Fitting a helical minibinder to electron transfer flavoprotein regulatory factor 1

The site on this target, electron transfer flavoprotein regulatory factor 1 from Sipha flava, poses a mixed chemical problem. Its helices present leucines and aromatic rings among arginines, lysines and a glutamate, so a binder must cover greasy surface while leaving charged groups access to water or a partner. All structures here are computed, and every outcome reflects a prediction rather than a measured affinity.

Target sequence: MGAGRRDVIALYKTLLHMGRDYPQGYDFFRSRLKKAFQRNSDISDPEQIQSLVKRGEFVVKEIEALYMLKKYRTLKNRYSTEENPSKS

Starting binder, 79 residues: MDEEEIFEKLKKAHEKRLKKLLEIIESSSSKESSGVDYILLQLVKLLLDIVKDLFDPEDKEEFFELDKKIFKALKKKIQ

Here is the predicted structure of the unmutated complex.
């Protein structure tokens, strides 16, 4: 019974952690996330919990991919804008 | 592999996962649709906000057309 709730809390905490890298601010990210999960914090049906966790984990992977895309885009921009750095 | 090739591979992987996300959302409409779908919509909206804030308009126009499709499909499910 409690195992499903534990999985939802773990998902929520994972998403919160990813918000720390959000460029517009952790407070904004956290506020949106908190409202989403608080509004439906009464979910107790095991099928609903499993569905939420599965789909939420998919979103986590997407957020990771977006951070990787940004990281790589930033590296590309750095090389493209360098005129001839006096690196030595 | 150069930076352009790596970026393109990451973009294609992103599109692949968005297609899977869309399939998952559309297949879930026959079940408990109010609470779980609401949370999922908010998570996808947050994803789209991340895209909007991480990338310049030029990148968004080129890379994220499927994201608009995802939002539209979610909005229909949650009406």
């Amino acid at each position: 019974m409690g195992a499903g709730r534990r999985d939802v809390i773990a998902l929520y905490k994972t998403l919160l952690h990813m918000g720390r890298d959000y460029p517009q601010g952790y407070d904004f990210f956290r506020s949106r996330l908190k409202k989403a999960f608080q509004r439906n914090s009464d979910i107790s049906d095991p099928e609903q919990i499993q569905s939420l966790v599965k789909r939420g984990e998919f979103v986590v992977k997407e957020i990771e991919a977006l951070y990787m895309l940004k990281k790589y885009r930033t590296l590309k921009n750095r090389y493209s804008t360098e005129e001839n750095p006096s690196k030595s | 592999m150069d930076e352009e090739e790596i970026f393109e591979k990451l973009k294609k992987a992103h599109e692949k996962r968005l297609k899977k996300l869309l399939e998952i959302i559309e297949s879930s409409s026959s079940k408990e649709s109010s609470g779980v779908d609401y949370i999922l919509l908010q998570l996808v909206k947050l994803l789209l906000d991340i895209v909007k804030d991480l990338f310049d308009p030029e990148d968004k126009e080129e890379f994220f057309e499927l994201d608009k499709k995802i939002f539209k499909a979610l909005k229909k499910k949650i009406q």

The binder has three helices and makes most of its contacts through the first two. Each variant is built on, and compared with, the best design so far, called the template. Swaps always refer to binder residues.

D49E lengthens a helix 2 aspartate that forms a salt bridge with the target's R32. Predicted affinity is about level, and the template stays. The glutamate rests against target F28 instead, while binder K45 comes near the like-charged R32. That bridge may contribute little.

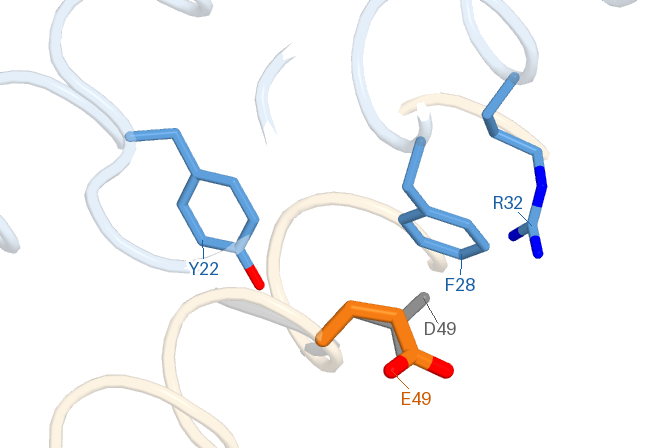
D49E near target Y22, F28 and R32, with the old side chain gray, the new one orange and target residues blue. Each close-up shows one of several predicted models, with close polar atoms joined by dashes; the text counts only contacts that most of the models share.

E3Y/Y38K replaces a helix 1 glutamate lying against target Y72 and Y79, and a helix 2 tyrosine touching target R39. The pair is computed to be favorable and becomes the template. Y3 packs on the target's Y72 and K76, while K38 only grazes its N40. A ring may suit that aromatic patch better than a carboxylate, but neither swap can be credited separately.

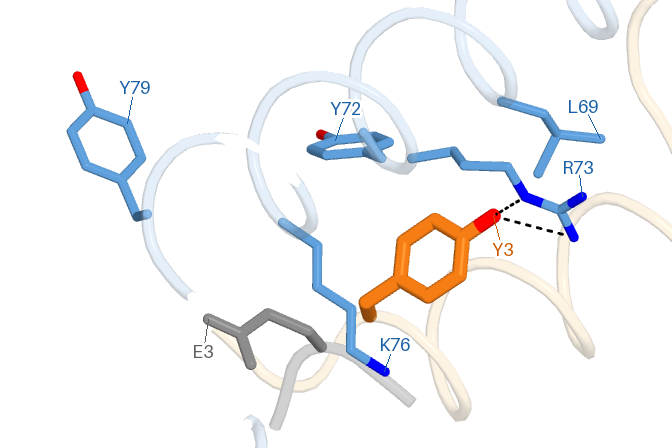
E3Y with target L69, Y72, R73, K76 and Y79.

L43I reshapes a helix 2 leucine that sits against target L15 and V59. The variant underperforms in silico and is dropped. Isoleucine keeps both partners and adds target F37, but binder V36 loses target I43. Branching nearer the backbone may shift how the helix seats.

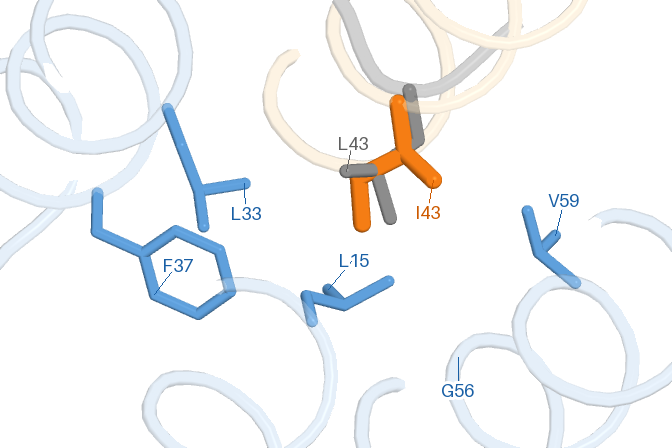
L43I among target L15, L33, F37, G56 and V59.

D67Y alters a helix 3 aspartate with no steady target contact. Predicted affinity rises, and the swap is carried forward. The tyrosine hydrogen-bonds to target E62 and packs on target L66, while binder H14 and L18 pick up target A65 and F58. Tyrosine plausibly fits because it offers a hydroxyl to the acid and a ring to the leucine.

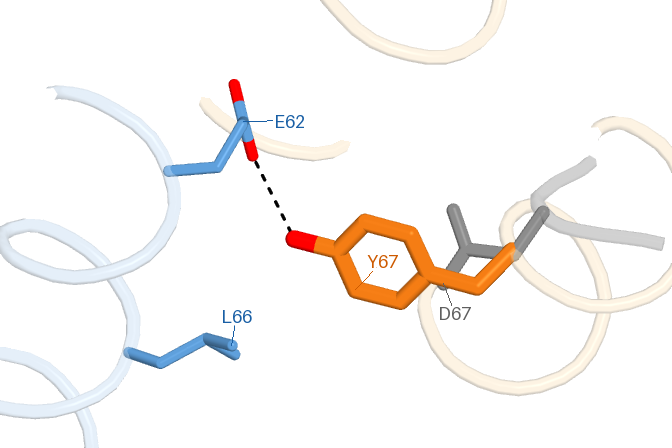
D67Y beside target E62 and L66.

V36Y/L54Y enlarges residues at both ends of helix 2. V36 touches the target's Q48, S51 and L52; L54 touches its P23, L66, Y67 and K70, with a backbone hydrogen bond to K70. The combination is expected to hurt and is set aside. Both tyrosines keep the packing partners, but Y54 trades the K70 bond for one to the backbone of target D21, and binder L18 leaves target F58. Either ring could be too bulky.

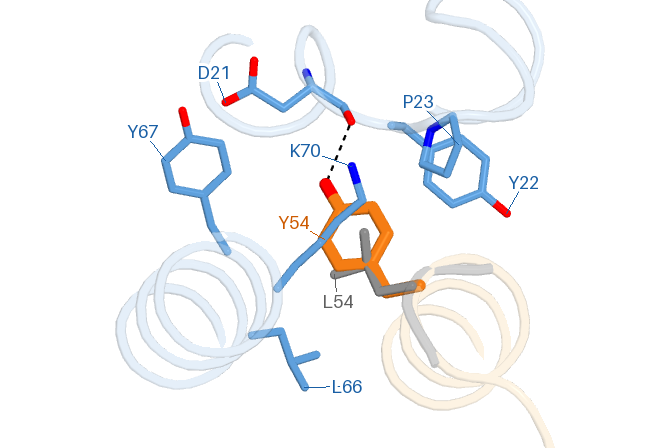
L54Y with target D21, Y22, P23, L66, Y67 and K70.

S28E puts a charge in the loop after helix 1, where serine has no consistent target partner. This variant outperforms the template in silico and replaces it. E28 only brushes target R55, while binder L21 gains contact with that arginine and binder R17 hydrogen-bonds to the backbone of target F58. Attraction between opposite charges may help settle this end of the interface.

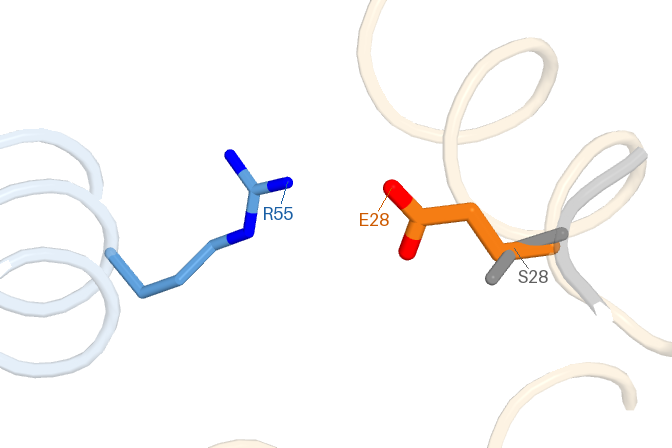
S28E near target R55.

D49E is tried on the updated template, where the aspartate still pairs with target R32. The prediction hardly moves, so the aspartate remains. Glutamate again gives up the bridge to lie against target F28, apparently an even trade.

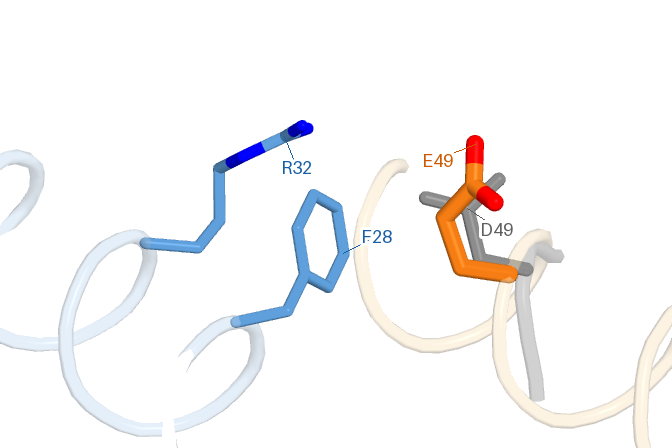
D49E with target F28 and R32.

L46M substitutes a flexible, unbranched chain for the helix 2 leucine on target F29. Predicted affinity falls, and leucine is retained. Methionine reaches the target's F29, R32 and L33, but binder R17 and D53 lose their hydrogen bonds to target F58 and Y22, and binder K77 approaches the like-charged target R55. The extra reach may come at the expense of fit elsewhere.

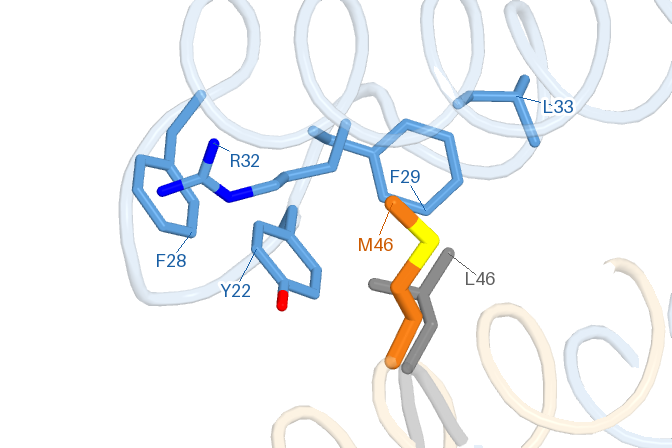
L46M among target Y22, F28, F29, R32 and L33.

R17Y removes a helix 1 arginine that forms a salt bridge with the target's E62, packs on its F58 and K61, and hydrogen-bonds to the F58 backbone. The swap is computed to be strongly unfavorable and is discarded. Tyrosine scarcely reaches E62, and binder L18 and L21 lose target F58 and R55. Arginine probably anchors this region by combining positive charge, hydrogen bonding and a long chain for packing.

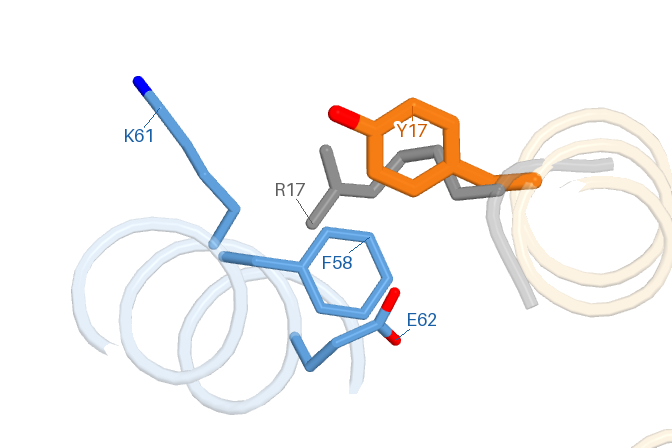
R17Y with target F58, K61 and E62.

F7Y/D49E adds a hydroxyl to the helix 1 ring lying against target L69, Y72, R73 and K76, and lengthens the aspartate paired with target R32. The computed result is essentially a tie, leaving the template in place. Y7 keeps the same neighbors, and this time E49 retains the salt bridge, although binder L21 loses target R55. Neither side chain finds a new partner.

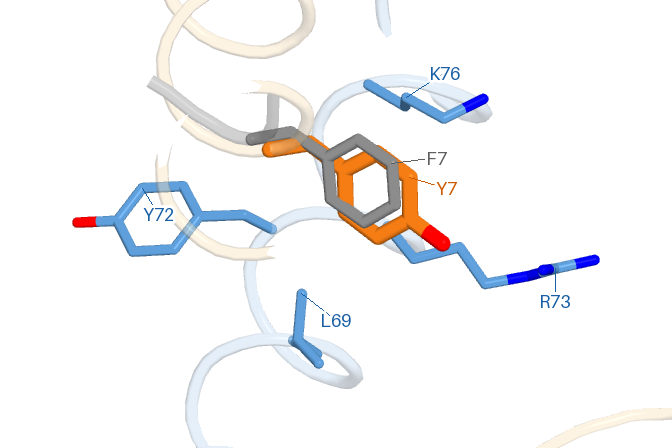
F7Y with target L69, Y72, R73 and K76.

V36A trims the valine that contacts target Q48, S51 and L52. This is expected to hurt, and valine stays. Alanine reaches only L52, and binder R17 loses its bond to the backbone of target F58. A methyl group is probably too small to support this end of helix 2.

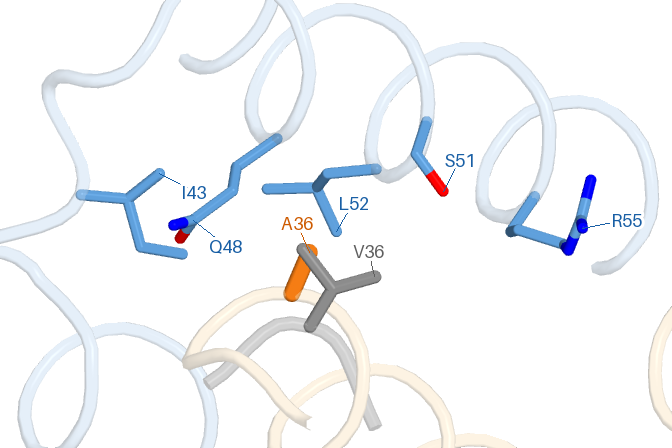
V36A among target I43, Q48, S51, L52 and R55.

G35P stiffens the start of helix 2, where glycine makes only faint contact with target N40 and I43. Predicted affinity is little changed, and the swap is not kept. Proline packs on both residues, but binder R17 loses its bond to target F58 and binder F63 leaves target L66. A helix's first turn often tolerates proline, and the gains and losses here may cancel.

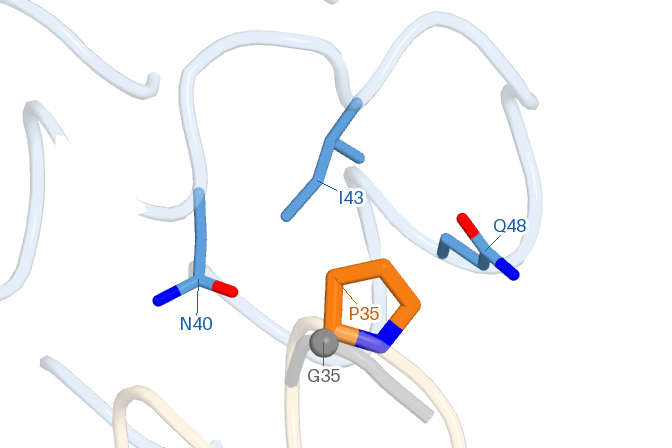
G35P near target N40, I43 and Q48.

L54V shortens the leucine at the end of helix 2, which now touches the target's L66, Y67 and K70 and bonds to K70 through its backbone. The swap is computed to be favorable and joins the template. Valine packs on target L69 and K70, and its backbone bonds to target R73. Binder H14 shifts from target A65 and L69 onto E62 and L66. The smaller side chain may let the helices seat more comfortably.

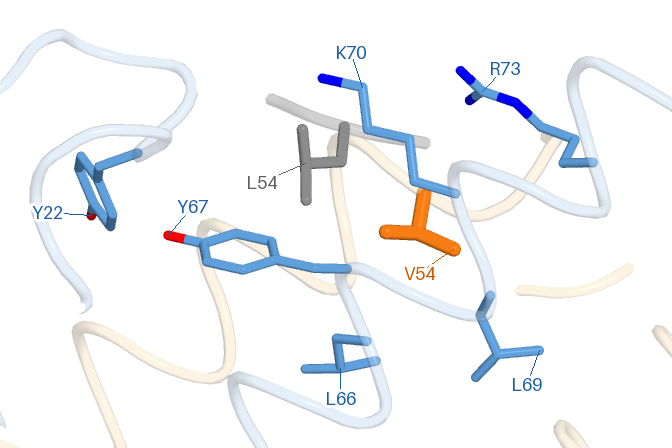
L54V with target Y22, L66, Y67, L69, K70 and R73.

F7Y/L10F changes adjacent turns of helix 1, where F7 touches target L69, Y72, R73 and K76, and L10 shares L69 and Y72. In silico the pair roughly matches the template, which stands. F10 extends to target A65 and M68, while Y7 keeps only L69 and binder H14 stops packing on target E62 and L66. The larger residue at 10 may gain ground at its neighbors' expense.

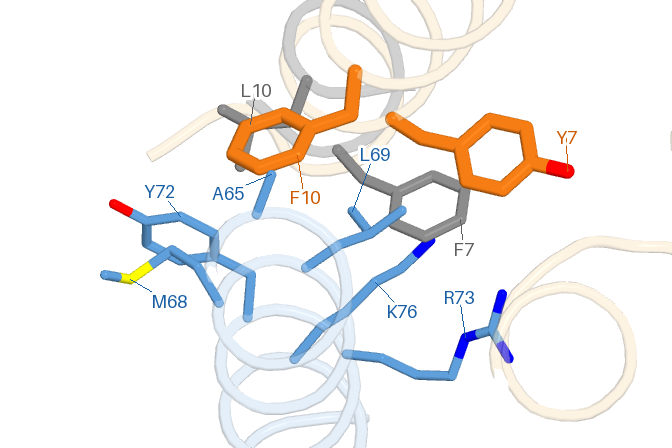
L10F and F7Y with target A65, M68, L69, Y72, R73 and K76.

V36P/L46N replaces two helix 2 hydrophobes: V36, against target I43, Q48, S51 and L52, and L46, against target Y22, F29 and R32. The variant underperforms in silico and goes no further. Proline retains only I43 and Q48, and asparagine only F29. Lost packing and a polar amide in a greasy spot are plausible costs, though the two swaps cannot be disentangled.

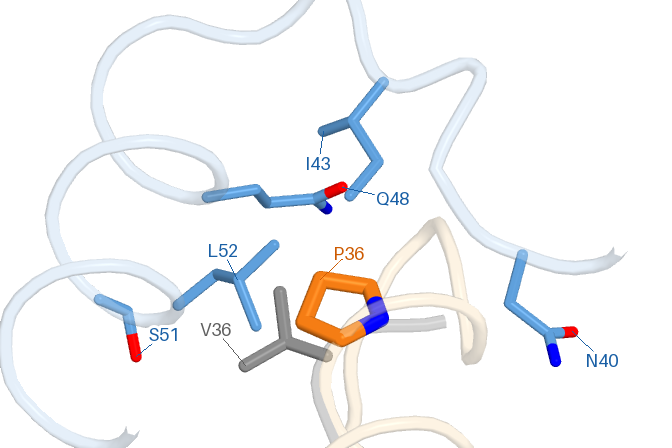
V36P near target N40, I43, Q48, S51 and L52.

F7Y now appears alone, modifying the ring that meets target L69, Y72, R73 and K76. Predicted affinity falls, so phenylalanine stays. Tyrosine keeps all those contacts, but binder V54 loses its backbone bond to target R73. The hydroxyl finds no target hydrogen bond in any variant, yet the paired versions were computed to be neutral, so its cost seems to depend on context.

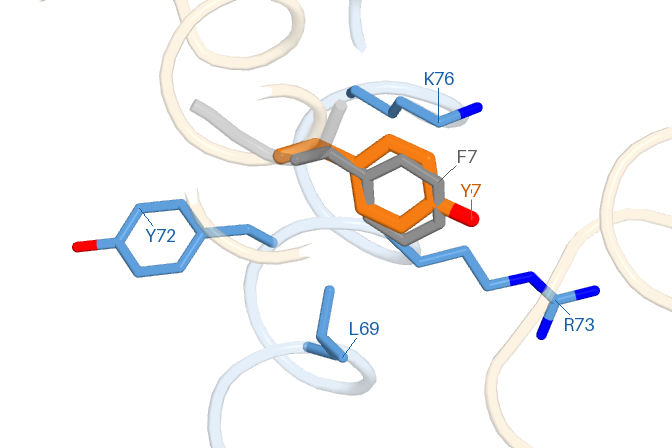
F7Y on its own, with target L69, Y72, R73 and K76.

V54W places a large ring where valine packs on target L69 and K70 and bonds through its backbone to target R73. The swap is computed to be unfavorable and is not adopted. Tryptophan covers the target's P23, L66, Y67 and K70 but gives up L69 and the R73 bond, and binder H14 and R17 lose packing on target E62. Bulk here probably displaces the binder, which would also fit the earlier leucine and tyrosine results.

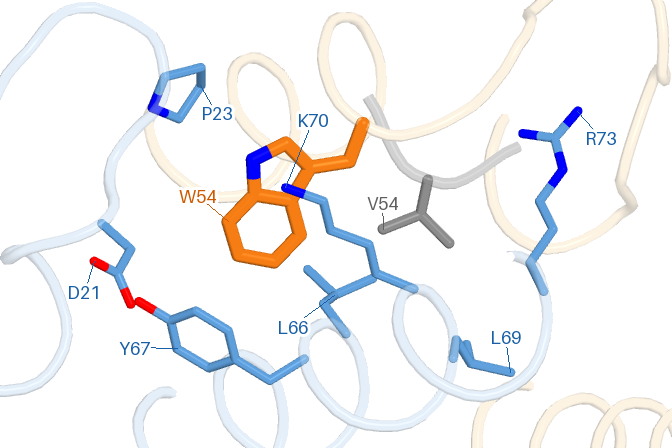
V54W among target D21, P23, L66, Y67, L69, K70 and R73.

I6Y enlarges a helix 1 isoleucine resting on target Y72. Predicted affinity drops sharply, and the template is unchanged. Tyrosine still touches only Y72, while binder F7 loses that residue and binder V36 and I50 lose target S51 and P23. Crowding is possible, but the contacts do not fully explain so large a fall.

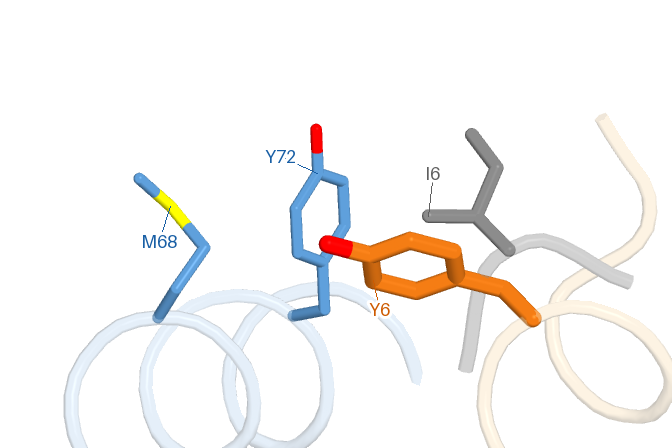
I6Y beside target M68 and Y72.

The best design overall is the L54V variant, which carries E3Y/S28E/Y38K/L54V/D67Y. It far outperforms the starting binder in silico, and its interface is predicted with confidence. In this model E28 forms a salt bridge with target R55, while binder Y67 no longer shows a steady target contact.

Final binder: MDYEEIFEKLKKAHEKRLKKLLEIIESESSKESSGVDKILLQLVKLLLDIVKDVFDPEDKEEFFELYKKIFKALKKKIQ

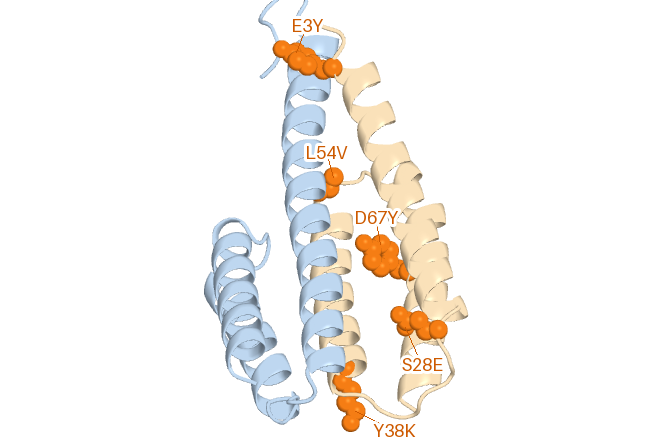
The final complex, with the target pale blue, the binder pale orange and side chains that differ from the start as orange spheres.

The predictions favor a binder whose second helix lays moderately sized aliphatic side chains along the target. That means V36 against the target's L52, L43 against its L15 and V59, L46 against its F29, and a compact V54 against its L69 and K70, with binder I39, L47 and I50 filling in between. On helix 1, they favor I6, F7 and L10 around target L69 and Y72. Tyrosine at binder position 3 extends that patch, though its predicted benefit is seen only together with K38.

Among polar groups, the predictions most strongly favor binder R17, which joins H14 in engaging target E62. They also favor an acid at binder position 28 near target R55, and tyrosine over aspartate at 67. Position 49 accepts either acid, and 35 tolerates proline. The changes they disfavor are tyrosine at binder positions 6 and 17, and in some contexts 7, along with alanine at 36, isoleucine at 43, methionine at 46 and a bulky ring at 54. A side chain that touches more of this target is not necessarily predicted to bind it better, particularly when its neighbors lose contacts in return.